Designing a minibinder against a DUF1858 protein

The target is an archaeal DUF1858 domain-containing protein.

Target sequence: MSISRKSILGEIINTNPEVVPLLAQAGLHCIGCHVSAYESLEDGCKSHGLSEKEINDLVDRANQVIDKYDNLEKISFTKKAIVELNERMKKSKTPFVRIVAKFGGEFDFEVAKEINVGEIEVKREISVLMEPRVERILRGVEIDYDKKLKDFSAKRVKTKKETKNKNKKVNAKVNKKLNKKN

Starting binder: SDKFDYSKIPKMSDDDLEFTIMAPTAYFLSFQEKFMASGGGPESVAEFREERRLFMKLFEALVEELRKQQ

Computed backbone of the complex, before any changes:
């Protein structure tokens, strides 16, 4: 999905949270402000002194980030993570796991009985519920579980497209954390 | 509200900063939606204002560090 200079900031942020760092660096930091929810990208940019060229460049860069995320694989889980999550669902007699974002940039897993309004279901041997914006953020991430530490961990994995695009040295750096840079 | 260890921000990579900007944003948007749905008594409004203040403080700190590293 692509955006334009006429796209509404609140809708961009809700649909494509992956562009928030880029927008914030350009000075568009009114996230959580009621007025910015209905403001167009170009109006926000103009109010922060961006030229016509800078606005167009920002739109192009934002669409590049969106395209990158469109091509990332959805969240995946190791066998150990699947085993642990299944155990939790069995104990609680629930059919779903929910992923929720936390204030400090971490994510929690909750067992869940029902799908909440607006959630999507991603099927990975188990049924995983999350808000659409959380699903976008977690693209390219693999979840593992360490039985000794009794803790989940996450790392970003390479896509087949990234491998074919020949940046081997860069791709080796991406493997460790919930990071999205190529 | 949970605290964030601001001392770790100067040590974060660009990738970590970008991710840590996105995730609290998703958290805050969800919190805001629940607040809007709740009908908002005085205690709920106070809680929302405090959470927004904490989110904006974290968001601005992360963005400032990302800009410095660029």
């Amino acid at each position: 999905m692509s955006i334009s200079r006429k796209s509404i900031l609140g809708e961009i942020i809700n649909t494509n949270p992956e562009v928030v760092p880029l927008l914030a660096q350009a000075g568009l930091h009114c996230i959580g402000c009621h007025v910015s929810a209905y403001e167009s990208l170009e109006d926000g940019c103009k109010s922060h002194g961006l030229s016509e060229k800078e606005i167009n460049d920002l739109v192009d860069r934002a669409n590049q980030v969106i395209d990158k995320y469109d091509n990332l694989e959805k969240i995946s889980f190791t066998k150990k993570a699947i085993v642990e999550l299944n155990e939790r669902m069995k104990k609680s007699k629930t059919p779903f796991v929910r992923i929720v974002a936390k204030f400090g940039g971490e994510f929690d897993f909750e067992v869940a009985k029902e799908i909440n309004v607006g959630e999507i279901e991603v099927k990975r041997e188990i049924s995983v519920l999350m808000e659409p914006r959380v699903e976008r953020i977690l693209r390219g991430v693999e979840i593992d579980y360490d039985k000794k530490l009794k803790d989940f961990s996450a790392k970003r994995v390479k896509t087949k497209k990234e491998t074919k695009n020949k940046n081997k040295k860069v791709n080796a750096k991406v493997n460790k954390k919930l990071n999205k840079k190529n | 509200s949970d605290k964030f260890d601001y001392s770790k921000i100067p040590k974060m990579s660009d990738d970590d900063l970008e991710f840590t900007i996105m995730a609290p944003t998703a958290y805050f948007l969800s919190f805001q939606e629940k607040f809007m749905a709740s009908g908002g008594g005085p205690e709920s409004v106070a809680e929302f204002r405090e959470e927004r203040r904490l989110f904006m403080k974290l968001f601005e700190a992360l963005v400032e560090e990302l800009r410095k590293q660029q």

All structures and binding outcomes here are computed, not measured.

Problem. Binder Asp15 has no steady partner, while Arg67 rests against target Gln25. Are Asp15Ile and Arg67Leu together tolerated without loss of predicted affinity?

Solution. No, predicted affinity falls. Leu67 keeps target Gln25, and Ile15 reaches target Val141, Ala154, Lys155 and Arg156, but the pose shifts. The new hydrophobic contacts may draw the binder into a poorer fit.

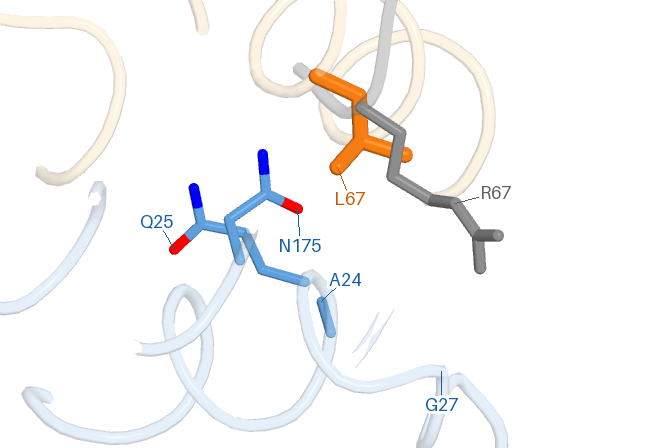
Arg67Leu beside target Ala24, Gln25 and Gly27, with the old side chain gray, the new one orange and target residues blue. In every panel, a dashed line is a polar contact in that particular model; the description keeps to bonds found in a majority of the models.

Problem. Binder Leu29 lies against target Arg133, with which Glu33 forms a salt bridge despite the like charge of nearby target Glu131. Is the Leu29Thr, Glu33Trp variant a stronger binder in the model?

Solution. No, it is predicted to be weaker. Thr29 still meets target Arg133, but Trp33 only grazes target Asn14. Losing the salt bridge is a plausible cause, though threonine's smaller nonpolar surface could contribute.

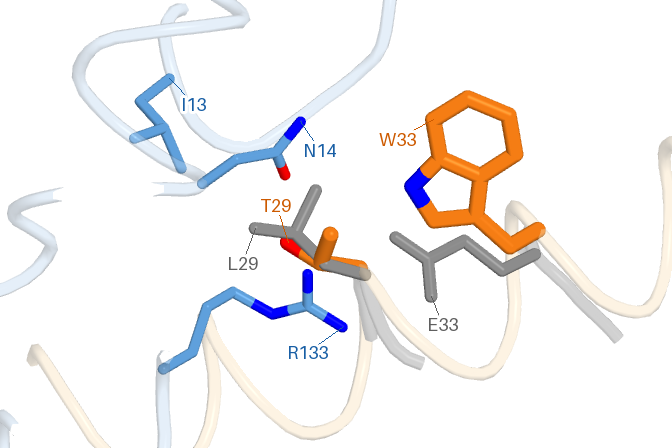
Leu29Thr and Glu33Trp with target Ile13, Asn14 and Arg133.

Problem. Binder Met22 nestles among target Pro17, Glu18, Pro21 and Ile137, and Leu58 meets target Phe103. Should we prioritize Met22Ile with Leu58Phe?

Solution. No, predicted binding falls sharply. Ile22 keeps those neighbors, but Phe58 leaves target Phe103 and only brushes Gly104. Branched isoleucine may fit less well than flexible methionine, or the ring may be too bulky at position 58.

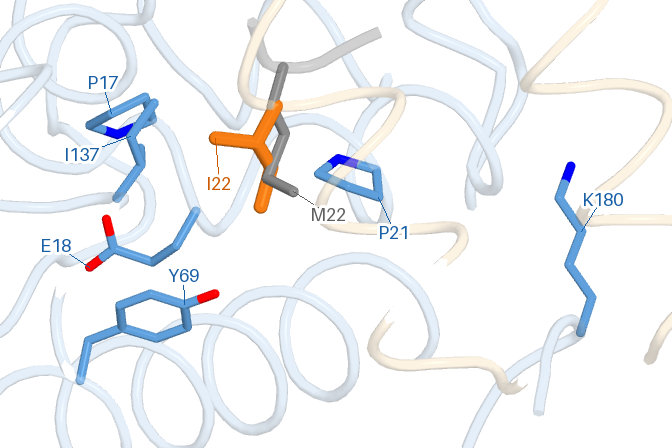
Met22Ile among target Pro17, Glu18, Pro21 and Ile137.

Problem. Binder Lys3, in a loop, has no steady contact, while Pro24, in the second helix, touches target Phe103 and Gly105. Is the Lys3Glu, Pro24Ile variant expected to hold on as well as before?

Solution. Yes, and even better in the model, so it becomes the incumbent. Glu3 remains unengaged, Ile24 settles on target Gly104, and contacts appear elsewhere with target Lys168, Val170 and Val174. Replacing proline may relax the helix, although neither mutation is tested alone.

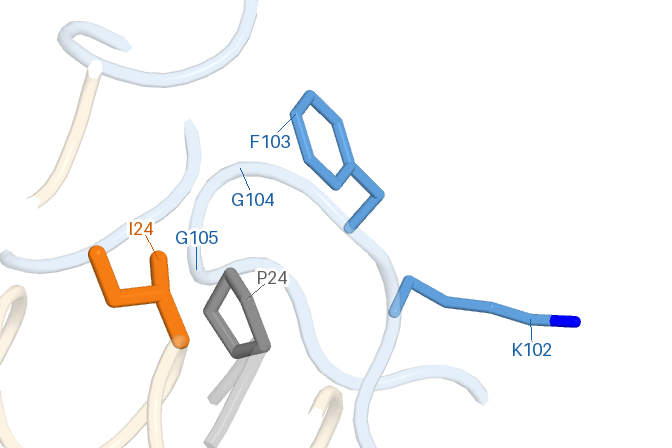
Pro24Ile beside target Lys102, Phe103, Gly104 and Gly105.

Problem. In the incumbent, Phe4 touches target Leu178, and Glu60 grazes target His29. Are Phe4Tyr and Glu60Leu tolerated?

Solution. Yes, with predicted affinity about unchanged. Tyr4 has no steady partner, while Leu60 leans on target His29. The loss and gain may cancel, or both may matter little.

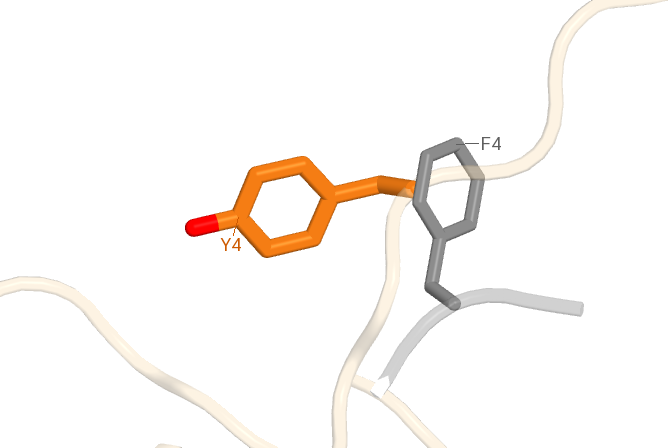
Phe4Tyr, with the old binder laid onto the new pose.

Problem. Binder Tyr27 covers target Ala101, Lys102 and Phe103, and Glu33 pairs with target Arg133. Is the Tyr27Trp, Glu33Asp variant predicted to be stronger?

Solution. No, it is expected to bind about as well. Trp27 covers the same residues and Asp33 keeps the salt bridge, so an aromatic ring and a negative charge apparently serve in either size.

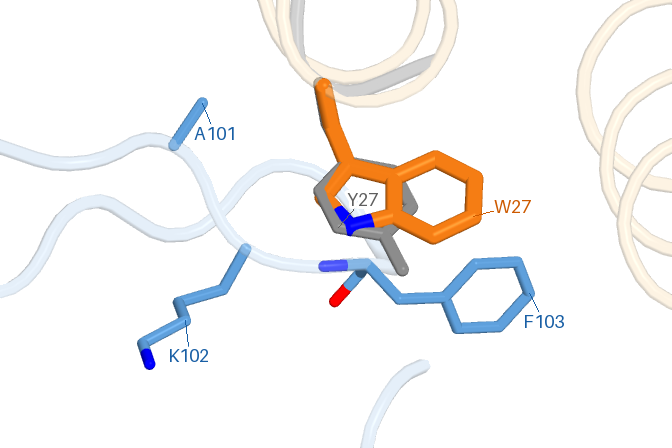
Tyr27Trp against target Ala101, Lys102 and Phe103.

Problem. Binder Asp2 lacks a steady partner, and Leu54, in the third helix, touches target Phe103. Should we prioritize Asp2Asn with Leu54Met?

Solution. There is no particular reason to, as computed binding hardly moves. Asn2 skims target Phe103 and Met54 sits against it, probably offering the ring much the same greasy surface as leucine.

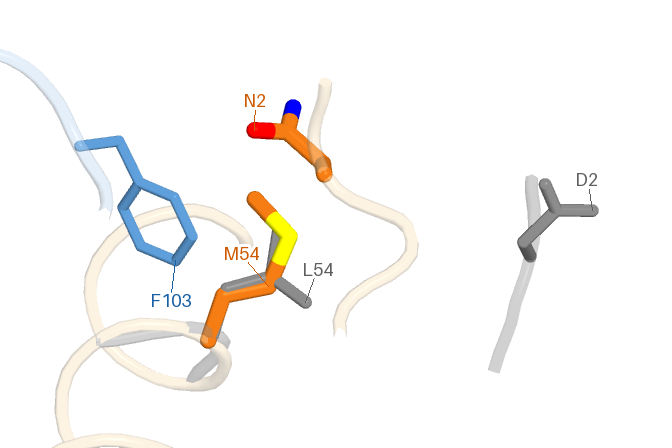
Asp2Asn and Leu54Met near target Phe103, with the old binder laid onto the new pose.

Problem. Binder Phe4 contacts target Leu178, while Leu58 now only brushes target Gly104 and Leu178. Does the Phe4Trp, Leu58Ile variant hold on as well in the model?

Solution. Yes, about as well, by prediction. Both new side chains reach target Phe103, and Trp4 also meets target Gly104. Lost contacts with target Lys168 and Ile31 may offset these gains.

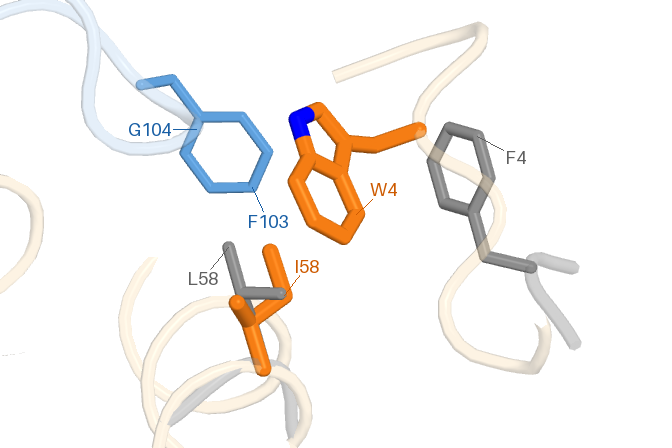
Phe4Trp and Leu58Ile by target Phe103 and Gly104, with the old binder overlaid on the new pose.

Problem. Binder Asp2 is unengaged, and Glu60 just reaches target His29. Are Asp2Glu and Glu60Gln tolerated?

Solution. Yes, modelled affinity stays about level. Neither new residue finds a steady partner, suggesting that these polar side chains mostly face water.

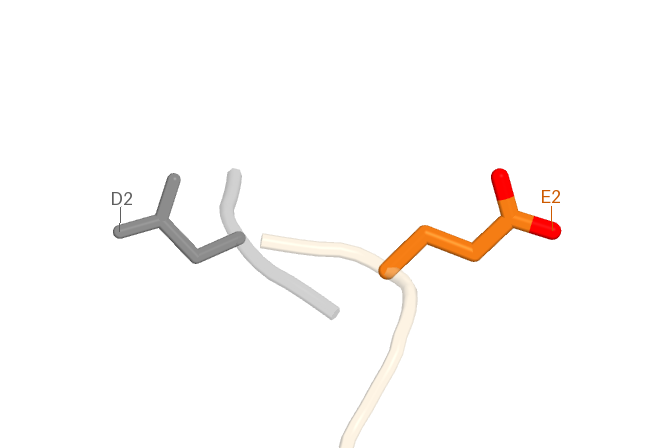
Asp2Glu, with the old binder overlaid on the new pose.

Problem. Binder Ala23 touches target Gly105 and Phe107, while Arg52 lies against target Gly32 and hydrogen-bonds to its backbone. Is the Ala23Met, Arg52His variant a stronger binder in the model?

Solution. Yes, it is predicted to be stronger and becomes the incumbent. Met23 keeps alanine's partners and adds target Ala101 and Ile137, whereas His52 gives up the hydrogen bond and only grazes target Ile31. Better filling of a hydrophobic hollow is a likely reason, though the paired mutations leave the credit uncertain.

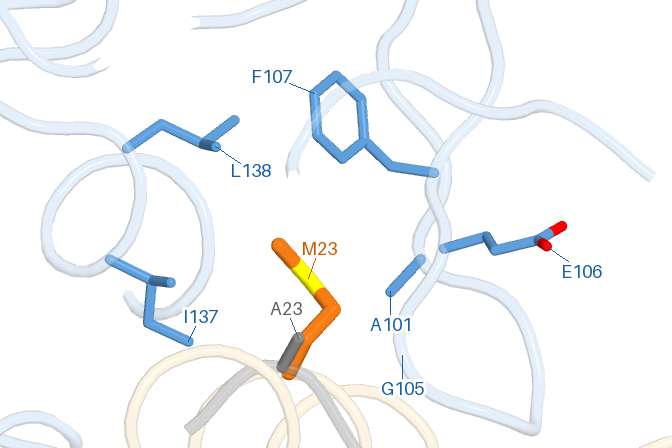
Ala23Met among target Ala101, Gly105, Phe107 and Ile137.

Problem. The incumbent's Asp2 skims target Phe103, and Tyr27 lies along target Ala101, Lys102 and Phe103. Should we prioritize Asp2Tyr with Tyr27Trp?

Solution. Not especially, since predicted binding is similar. Tyr2 rests on target Phe103 and Trp27 keeps tyrosine's partners. Binder Arg67 loses hydrogen bonds to target Ala24 and His29, perhaps cancelling any benefit.

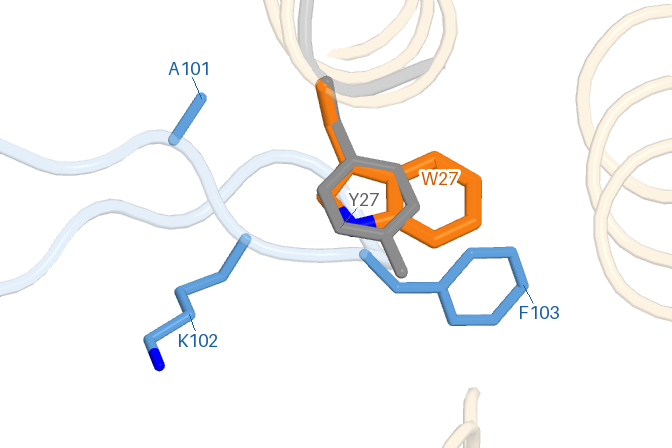
Tyr27Trp alongside target Ala101, Lys102 and Phe103.

Problem. Binder Glu3 brushes target Phe103, and Phe28 sits on target Gly32. Is the Glu3Ala, Phe28Thr variant expected to hold on as well?

Solution. No, its predicted hold is weaker. Neither new residue makes steady contact. Glycine leaves backbone exposed for a ring to cover, and threonine is probably too short to do so, though Glu3Ala may share the blame.

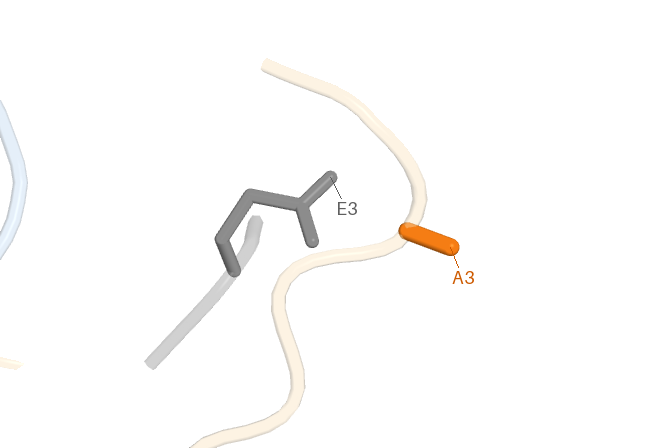
Glu3Ala, with the old binder laid onto the new pose.

Problem. Binder Ala26 lightly touches target Glu131, Arg133, Val134 and Ile137, and Leu58 meets target Phe103. Are Ala26Glu and Leu58Met tolerated?

Solution. Yes, with little change in computed affinity. Met58 keeps target Phe103, while Glu26 presses against target Val134 and Arg133, forming a salt bridge with the latter. The cost of stripping water from glutamate may consume that gain.

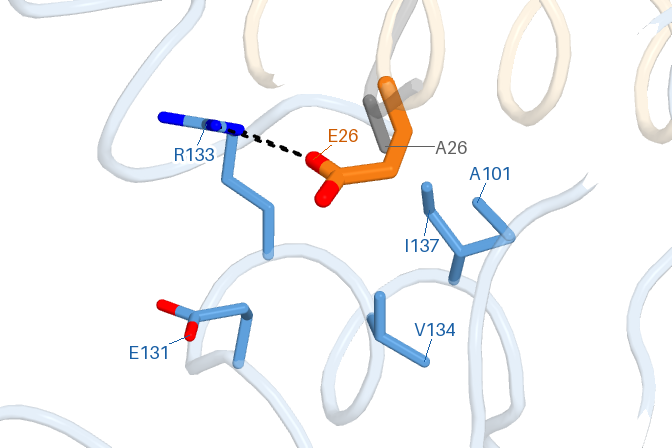
Ala26Glu near target Glu131, Arg133, Val134 and Ile137.

Problem. Binder Tyr27 spans target Ala101 to Phe103, and Phe55 touches target Ile31. Is the Tyr27Arg, Phe55Tyr variant predicted to be stronger?

Solution. No, it binds about as well in the model. Tyr55 moves to target Gly32, and Arg27 keeps tyrosine's partners. Arginine's long chain and flat end can apparently stand in for a ring.

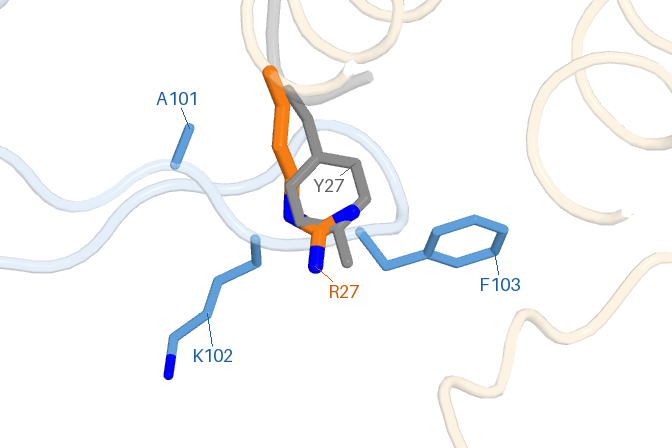
Tyr27Arg against target Ala101, Lys102 and Phe103.

Problem. Binder Asp16 has no steady partner, while Met23 contacts target Ala101, Gly105, Phe107 and Ile137. Should we prioritize Asp16Gln with Met23Val?

Solution. There is little reason to, as predicted binding is about unchanged. Gln16 stays unengaged, and Val23 keeps all but target Ile137. A modest hydrophobic side chain may suffice, although new contacts elsewhere could compensate.

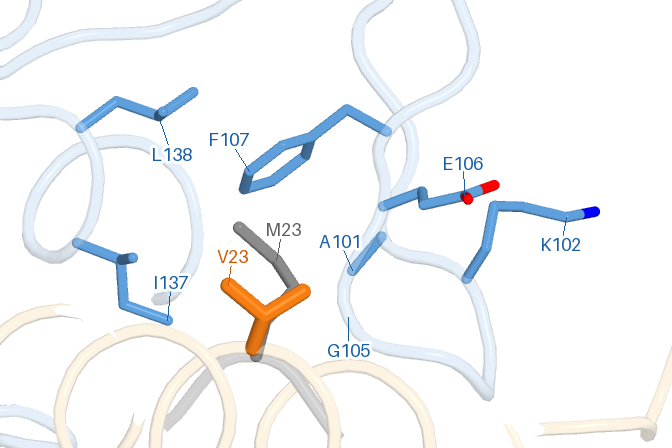
Met23Val among target Ala101, Gly105, Phe107 and Ile137.

Problem. Binder Phe19 fits against target Phe107, Ile137 and Leu138, and Leu66 against target Gln25. Does the Phe19Leu, Leu66Val variant hold on as well in the model?

Solution. No, it is predicted to hold less well. Val66 keeps target Gln25, but Leu19 loses target Phe107 and only grazes Ile137, Leu138 and Arg156. Leucine probably underfills this hydrophobic patch, though binder Arg67 also loses contacts.

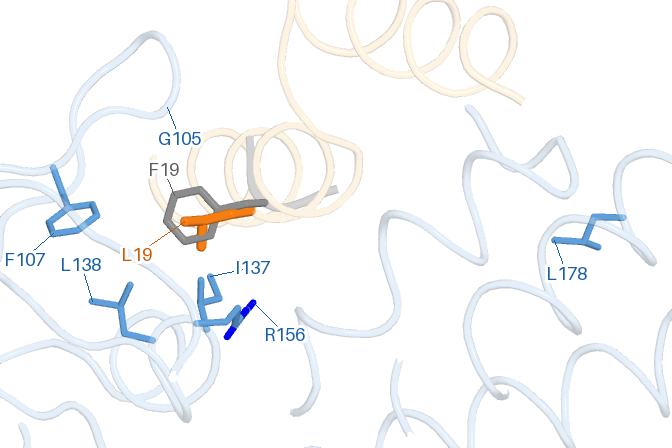
Phe19Leu beside target Phe107, Ile137, Leu138 and Arg156.

Problem. Binder Asp16 is unengaged, and His52 skims target Ile31. Are Asp16Gln and His52Gln tolerated?

Solution. Yes, predicted affinity is much the same. Gln16 finds no partner and Gln52 only brushes target Gly32 and Cys33, suggesting that histidine itself contributes little.

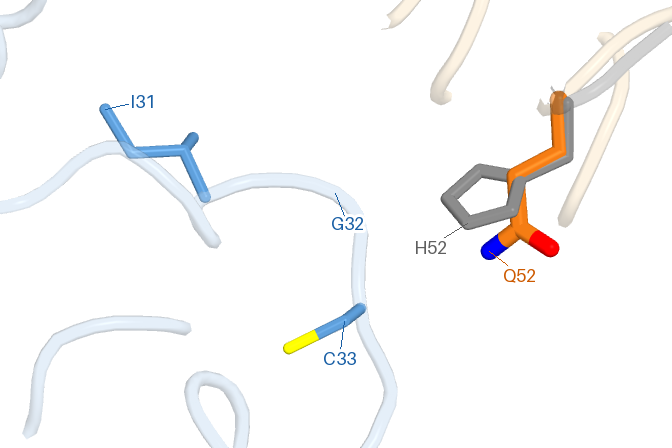
His52Gln near target Ile31, Gly32 and Cys33.

The best design by prediction improves on the start and carries Lys3Glu, Ala23Met, Pro24Ile and Arg52His.

Final binder: SDEFDYSKIPKMSDDDLEFTIMMITAYFLSFQEKFMASGGGPESVAEFREEHRLFMKLFEALVEELRKQQ

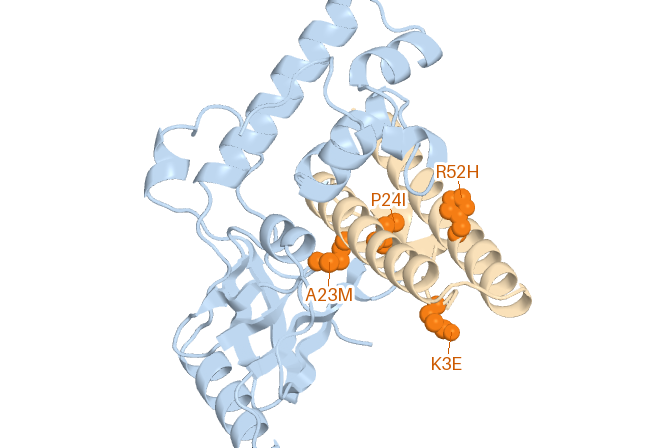
The final complex, with the target pale blue, the binder pale orange and side chains that differ from the start as orange spheres.

The predictions favor a hydrophobic face on the binder's second helix: phenylalanine at 19 against target Phe107, Ile137 and Leu138, methionine at 22 by target Pro17 and Pro21, methionine or valine at 23, isoleucine at 24, and phenylalanine at 28 over target Gly32. Binder position 27 accepts tyrosine, tryptophan or arginine, and either acidic residue at 33 pairs with target Arg133.

On the third helix, they favor nonaromatic hydrophobic side chains at 54 and 58 beside target Phe103. Binder Phe59 and Val63 cover the area around target Ala24, though neither is varied. The changes to avoid, each seen only alongside another mutation, are shrinking binder Phe19 or Phe28, putting isoleucine at 22 or phenylalanine at 58, removing the charge at 33, and making 15 and 67 hydrophobic. Extra contacts at the rim do not reliably raise predicted affinity.